The surface this antibody covered on its target, a bacterial DUF1330 domain-containing protein, ran from a charged helix across a partly hydrophobic stretch of strands and into the neighbouring loops. Every structure and binding effect described here was predicted by computation, and none was measured in a laboratory.

The target's sequence: MPAYVVITREKTRNQAQLDQYKELAPASFKDHPVVFRARHGRQEVLEGAASENILILEFPSYEEAQAWYQSQEYQEASKHRFQGGDYRIILTEGISAS

The starting antibody Fv: VH: QVELVQSGAEVKKPGESLKISCKGSGYSLRYAQVGWVRQAPGKGLEWMGIIHPYYGEIRYSPSFQGQVTISADKSISTAYLQWSSLKASDTAMYYCATEGSFWGSLAYWGQGTLVTVSS VL: DIALTQPASVSGSPGQSITISCTGTSSDVGAKLIFSWYQQHPGKAPKLMIYDDSSRRSGVSNRFSGSKSGNTASLTISGLQAEDEADYYCSSLDSGTELYVFGGGTKLTVL

Heavy-chain residues carry the prefix H:, light-chain residues L:, and target residues no prefix, with each chain numbered sequentially. At the outset, H:Trp103 lay against Phe29, Phe36 and Leu55. Around it, salt bridges joined L:Asp52 to Lys22, H:Glu57 to Arg37, and both H:Glu99 and L:Glu98 to Arg39.

The first design put glutamine in place of L:Tyr51 and phenylalanine in place of L:Ser95, and was predicted to diminish binding. Position 51 merely traded a faint contact with Glu23 for one with Lys22. The phenylalanine kept serine's contact with His40 and reached Arg39, but L:Leu93 lost that arginine, so the ring may have displaced existing packing.

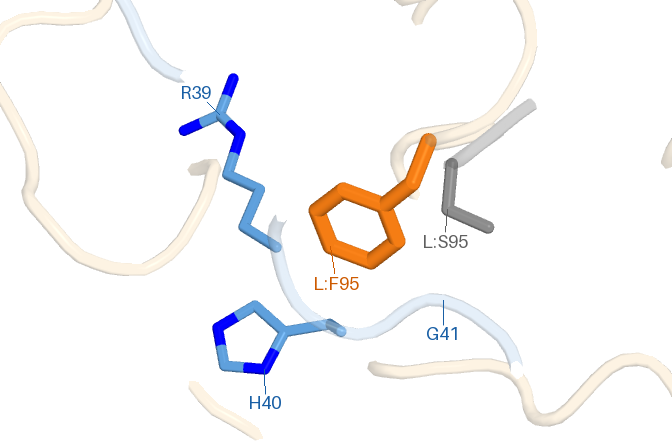
Phenylalanine (new, orange) in place of L:Ser95 (old, gray), with the target's Arg39, His40 and Gly41 in blue. Throughout, dashed lines are the polar contacts of just the one model drawn; only those that persist from model to model count as bonds in the text.

Glycine in place of H:Ser101 was predicted to boost binding greatly. The serine, in CDR-H3, had rested on Pro26 and Ala27, whereas glycine only grazed Pro26 and Phe29. The gains came elsewhere: H:Phe102 settled against Glu23 and Pro26, and L:Tyr51 against Glu23. Glycine's flexible backbone plausibly let the loop fit the helix better. This design became the running best.

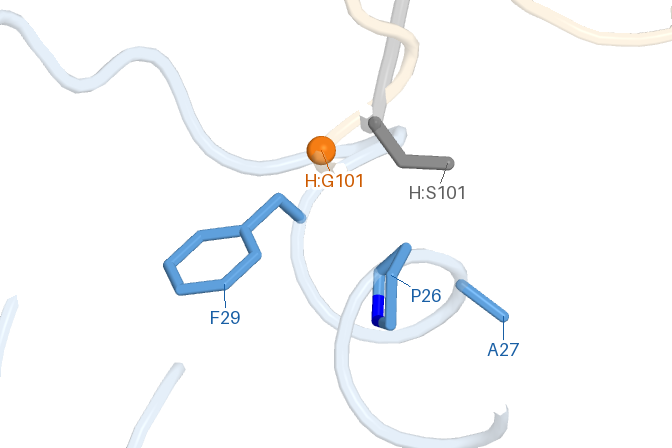
Glycine in place of H:Ser101, beside Pro26, Ala27 and Phe29.

On that background, serine in place of H:Ala32 was predicted to diminish binding sharply. The alanine had no stable target contact, and the new complex could not be modelled reliably, so contacts offered no explanation.

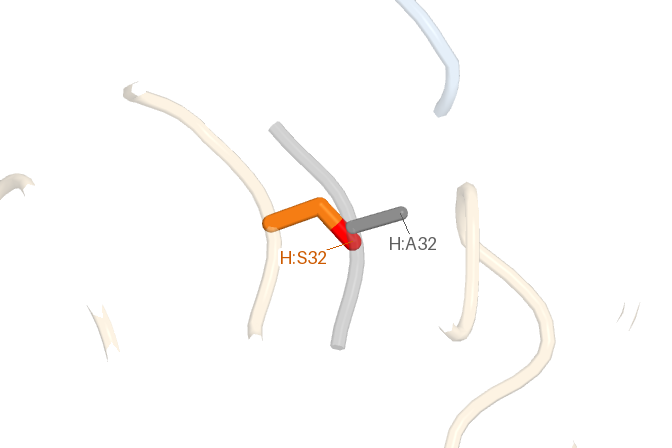
Serine in place of H:Ala32, with no target residue nearby.

Asparagine in place of H:Tyr31, with leucine in place of H:Gly100, left predicted binding about the same. Asparagine retained tyrosine's contacts with Asp31 and Pro33, added Lys30 and His32, and hydrogen-bonded to the Lys30 backbone. Leucine leaned on Pro26, which glycine had only brushed. H:Phe102 exchanged Glu23 and Pro26 for Tyr21, Phe29 and Phe36, while H:Trp103 lost Phe29. Gains and losses apparently cancelled, and neither substitution was kept.

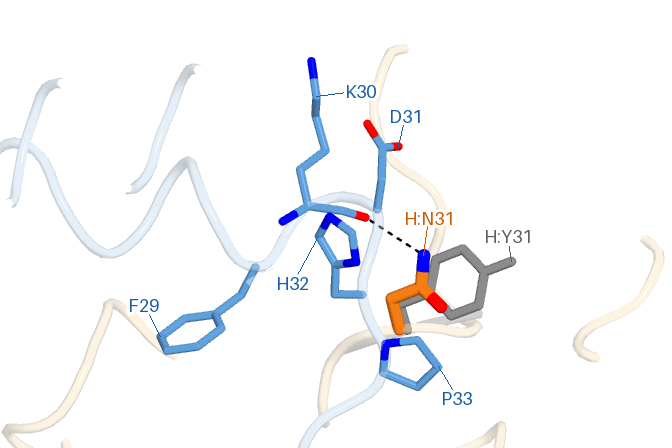
Asparagine in place of H:Tyr31, alongside Phe29 through Pro33.

Histidine in place of L:Ser58 made no appreciable difference to predicted binding and was set aside. Both residues hydrogen-bonded to Glu23 through their own backbone, which probably made the side chain matter little.

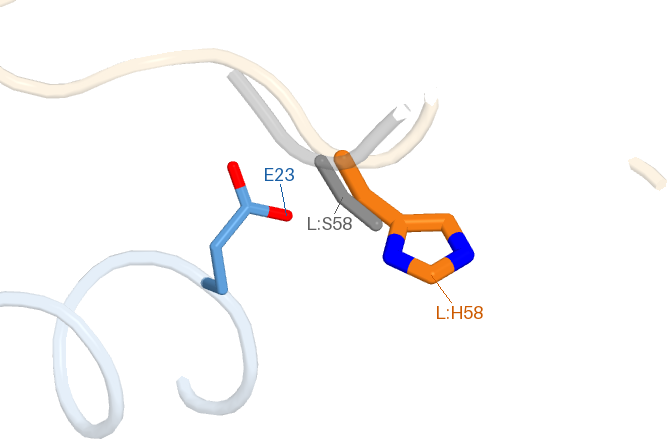
Histidine in place of L:Ser58, next to Glu23.

Valine in place of H:Tyr27 and isoleucine in place of L:Leu93 were together predicted to diminish binding greatly. Valine still met Lys30, as tyrosine had, but isoleucine lost leucine's contact with Arg39. H:Tyr55 also came away from Pro33 and Val34, and H:Phe102 from Glu23. Both new side chains branch near the backbone and may have fitted poorly, though neither was tested alone.

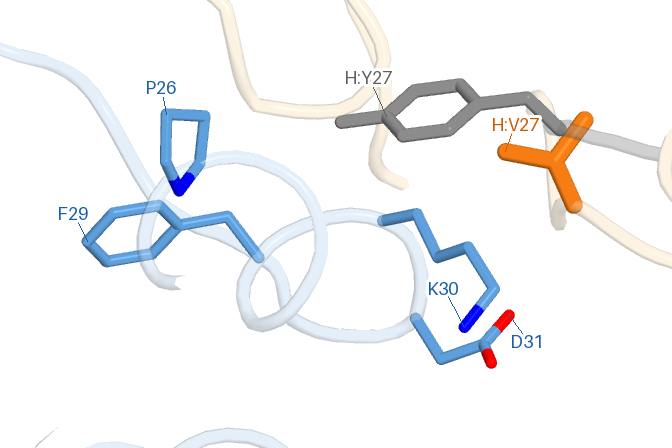
Valine in place of H:Tyr27, with Pro26, Phe29, Lys30 and Asp31.

Tryptophan in place of L:Asp52 was predicted to diminish binding severely. The aspartate had formed a salt bridge with Lys22, which a bulky, neutral ring cannot do. That loss was a likely contributor, although no trustworthy model of the complex emerged.

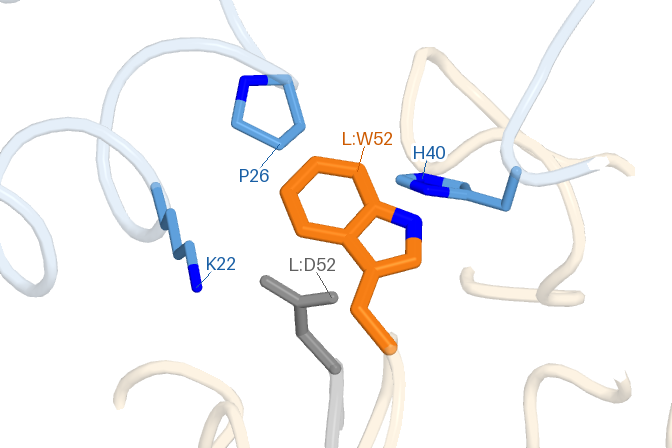
Tryptophan in place of L:Asp52, near Lys22, Pro26 and His40.

Next came aspartate in place of H:Gly100 and arginine in place of H:Ala107, a pair predicted to boost binding. Aspartate made fuller contact with Pro26 than glycine had, and arginine formed a salt bridge with Glu23, where alanine had made no lasting contact. The H:Gly101 backbone gained a hydrogen bond to Arg39, although H:Trp103 left Phe29 and Phe36, and H:Arg59 came near the like-charged Arg39. The new charge pair was an appealing explanation, but the credit could not be divided. Both substitutions joined H:Gly101 in the running best.

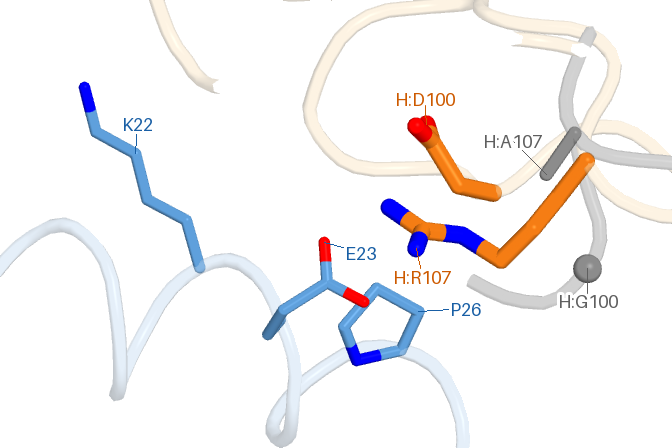
Arginine in place of H:Ala107 and aspartate in place of H:Gly100, with Lys22, Glu23 and Pro26.

Against this new running best, alanine in place of L:Gly30 with isoleucine in place of L:Ser95 was predicted to diminish binding. Alanine lost glycine's glancing contact with Arg42. Isoleucine pressed on His40 and Gly41, which serine had only skimmed, but L:Leu93 again lost Arg39. Both larger residues tried at position 95 thus coincided with the same loss, suggesting crowding.

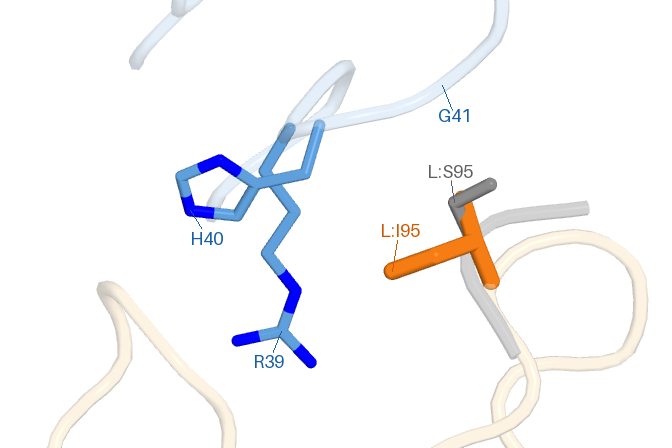
Isoleucine in place of L:Ser95, beside Arg39, His40 and Gly41.

Aspartate in place of L:Tyr51 was predicted to diminish binding. This framework tyrosine had been lying against Lys22 and Glu23, hydrogen-bonding to both the backbone and the side chain of the glutamate. Aspartate held none of these contacts, presumably being too short and carrying the same charge as Glu23.

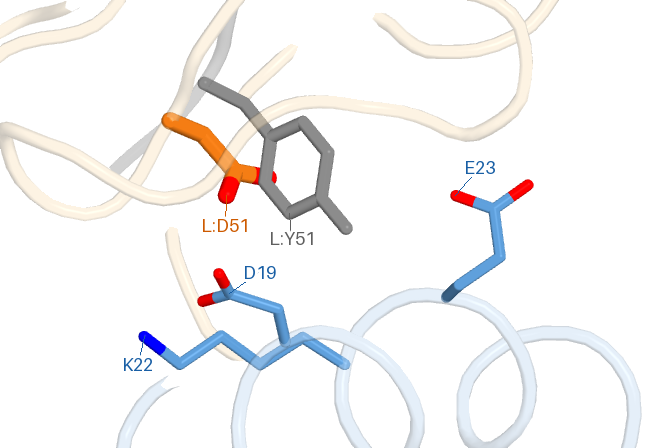
Aspartate in place of L:Tyr51, near Asp19, Lys22 and Glu23.

A design with glutamine in place of L:Lys32 and tryptophan in place of L:Asp52 was predicted to diminish binding. Position 32 stayed at the fringe of His40 and Gly41. Tryptophan found His40 and Asn53 but gave up the salt bridge to Lys22, and the added packing apparently did not make up for it.

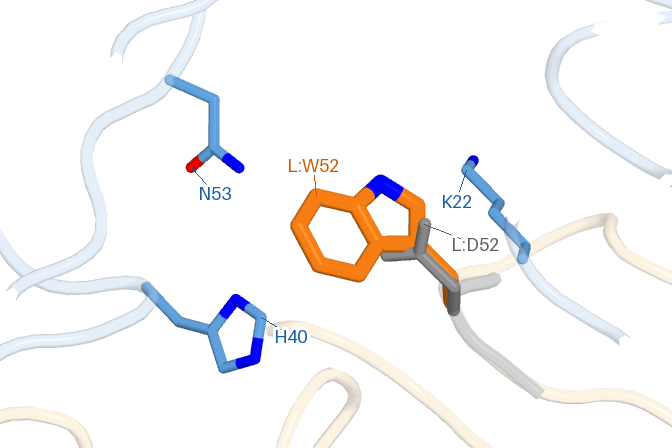
Tryptophan in place of L:Asp52, with Lys22, His40 and Asn53.

Alanine in place of H:Gly104, combined with arginine in place of L:Tyr51, was predicted to diminish binding. Alanine brushed Arg39, as glycine had, and also His40. Arginine replaced tyrosine's hydrogen bonds to Glu23 with a salt bridge and bonded to the Lys22 backbone, though it no longer lay against that lysine. These reasonable-looking contacts did not readily explain the result.

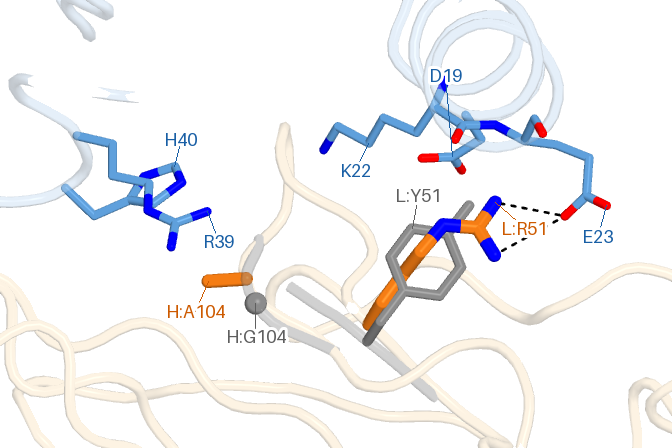
Arginine in place of L:Tyr51 and alanine in place of H:Gly104, with Lys22, Glu23, Arg39 and His40.

Serine in place of H:Ala32 was then tried on the newer running best, and predicted binding was essentially unchanged. Neither residue engaged the target, and the serine was not kept. Its earlier penalty may have reflected the different background or that uncertain model.

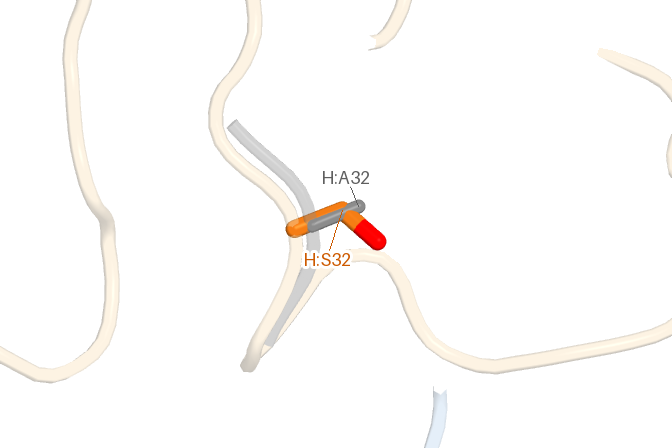
Serine in place of H:Ala32, with no target residue in range.

Aspartate in place of H:Gly101 and asparagine in place of L:Arg57 were predicted to diminish binding steeply. Aspartate preserved the backbone hydrogen bond to Arg39 and added contact with Phe36. Asparagine, however, lost arginine's salt bridge to Glu23, which also lost its bridge with H:Arg107 and a hydrogen bond from L:Tyr51. The unravelling of that network seemed the likeliest cause.

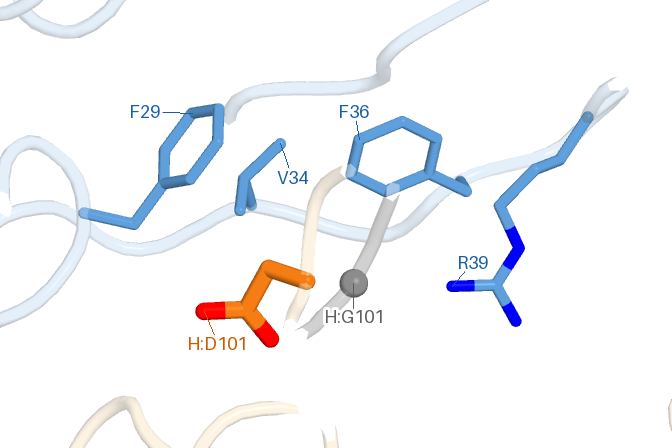
Aspartate in place of H:Gly101, among Phe29, Val34, Phe36 and Arg39.

With serine in place of L:Ile34, predicted binding stayed roughly level, and the running best stood. Isoleucine's contact with His40 disappeared, while H:Arg107 and L:Arg57 engaged Glu23 further. Either the lost contact mattered little or those gains offset it.

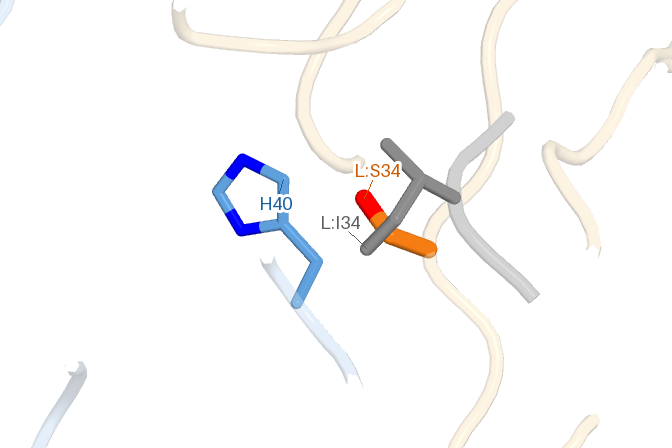
Serine in place of L:Ile34, near His40.

Glutamine in place of H:Asp100, together with aspartate in place of H:Gly101, was predicted to leave binding much as it was. Position 100 moved from Pro26 to Phe29, hydrogen-bonding to its backbone. The new aspartate touched Pro26 and kept the backbone bond to Arg39, while L:Arg57 lost its bridge to Glu23. The pair was not carried forward, but it suggested that position 101 could accommodate a side chain in some settings.

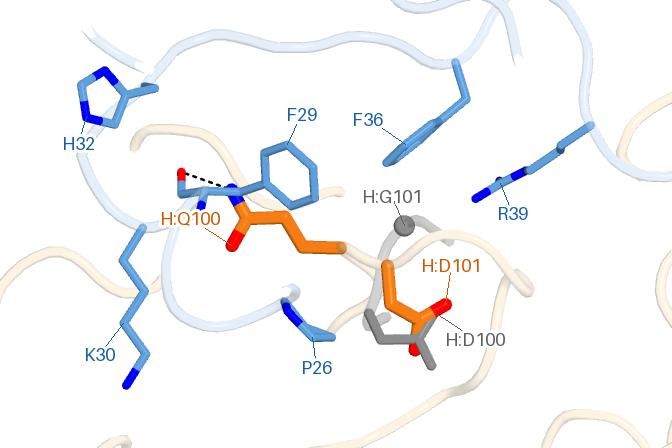
Glutamine in place of H:Asp100 and aspartate in place of H:Gly101, with Pro26, Phe29, Phe36 and Arg39.

Threonine in place of H:Tyr54 and asparagine in place of H:Glu57 were predicted to diminish binding. Tyrosine had spanned Pro33 and Pro60, but threonine reached only Pro33. Asparagine lost glutamate's salt bridge to Arg37, and H:His52 slipped off Val35. Reduced packing, the missing charge or both could have been responsible.

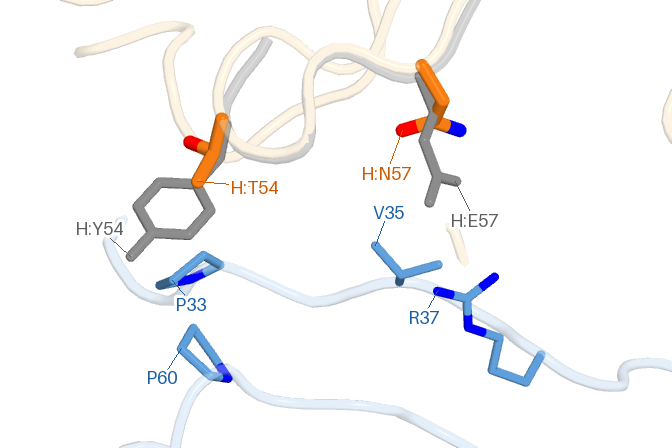
Threonine in place of H:Tyr54 and asparagine in place of H:Glu57, with Pro33, Val35, Arg37 and Pro60.

The best design overall carried three substitutions, all in CDR-H3: aspartate in place of H:Gly100, glycine in place of H:Ser101 and arginine in place of H:Ala107. Its interface was modelled with confidence, and the changes were predicted to boost binding greatly over the start.

Its sequence: VH: QVELVQSGAEVKKPGESLKISCKGSGYSLRYAQVGWVRQAPGKGLEWMGIIHPYYGEIRYSPSFQGQVTISADKSISTAYLQWSSLKASDTAMYYCATEDGFWGSLRYWGQGTLVTVSS VL: DIALTQPASVSGSPGQSITISCTGTSSDVGAKLIFSWYQQHPGKAPKLMIYDDSSRRSGVSNRFSGSKSGNTASLTISGLQAEDEADYYCSSLDSGTELYVFGGGTKLTVL

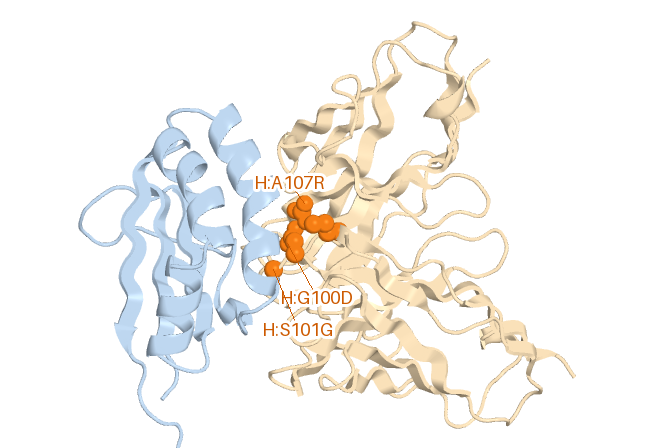
The whole final complex, with the target pale blue, the binder pale orange and the substituted side chains as orange spheres.

What the predictions favored against this target was, first, matched charge. Glu23 was held by H:Arg107, L:Arg57 and L:Tyr51, while the basic residues took acidic partners: L:Asp52 for Lys22, H:Glu57 for Arg37, and H:Glu99 and L:Glu98 for Arg39. Second, they favored aromatic cover, with H:Phe102 on Phe29, Phe36 and Leu55, H:Trp103 on Lys22 and Pro26, H:Tyr27 on Lys30, and H:Tyr54 across Pro33 and Pro60. Third, they preferred glycine to serine at heavy-chain position 101, the only gain traced to a single substitution.

The predictions argued against replacing L:Tyr51 or trading the charge of L:Asp52 for bulk. On the weaker evidence of paired substitutions, they also discouraged enlarging L:Ser95, disturbing L:Leu93, shrinking H:Tyr27 or H:Tyr54, and neutralizing H:Glu57 or L:Arg57. Extra contacts alone often brought no predicted benefit, and the favored design kept its original salt bridges while engaging the helix more fully.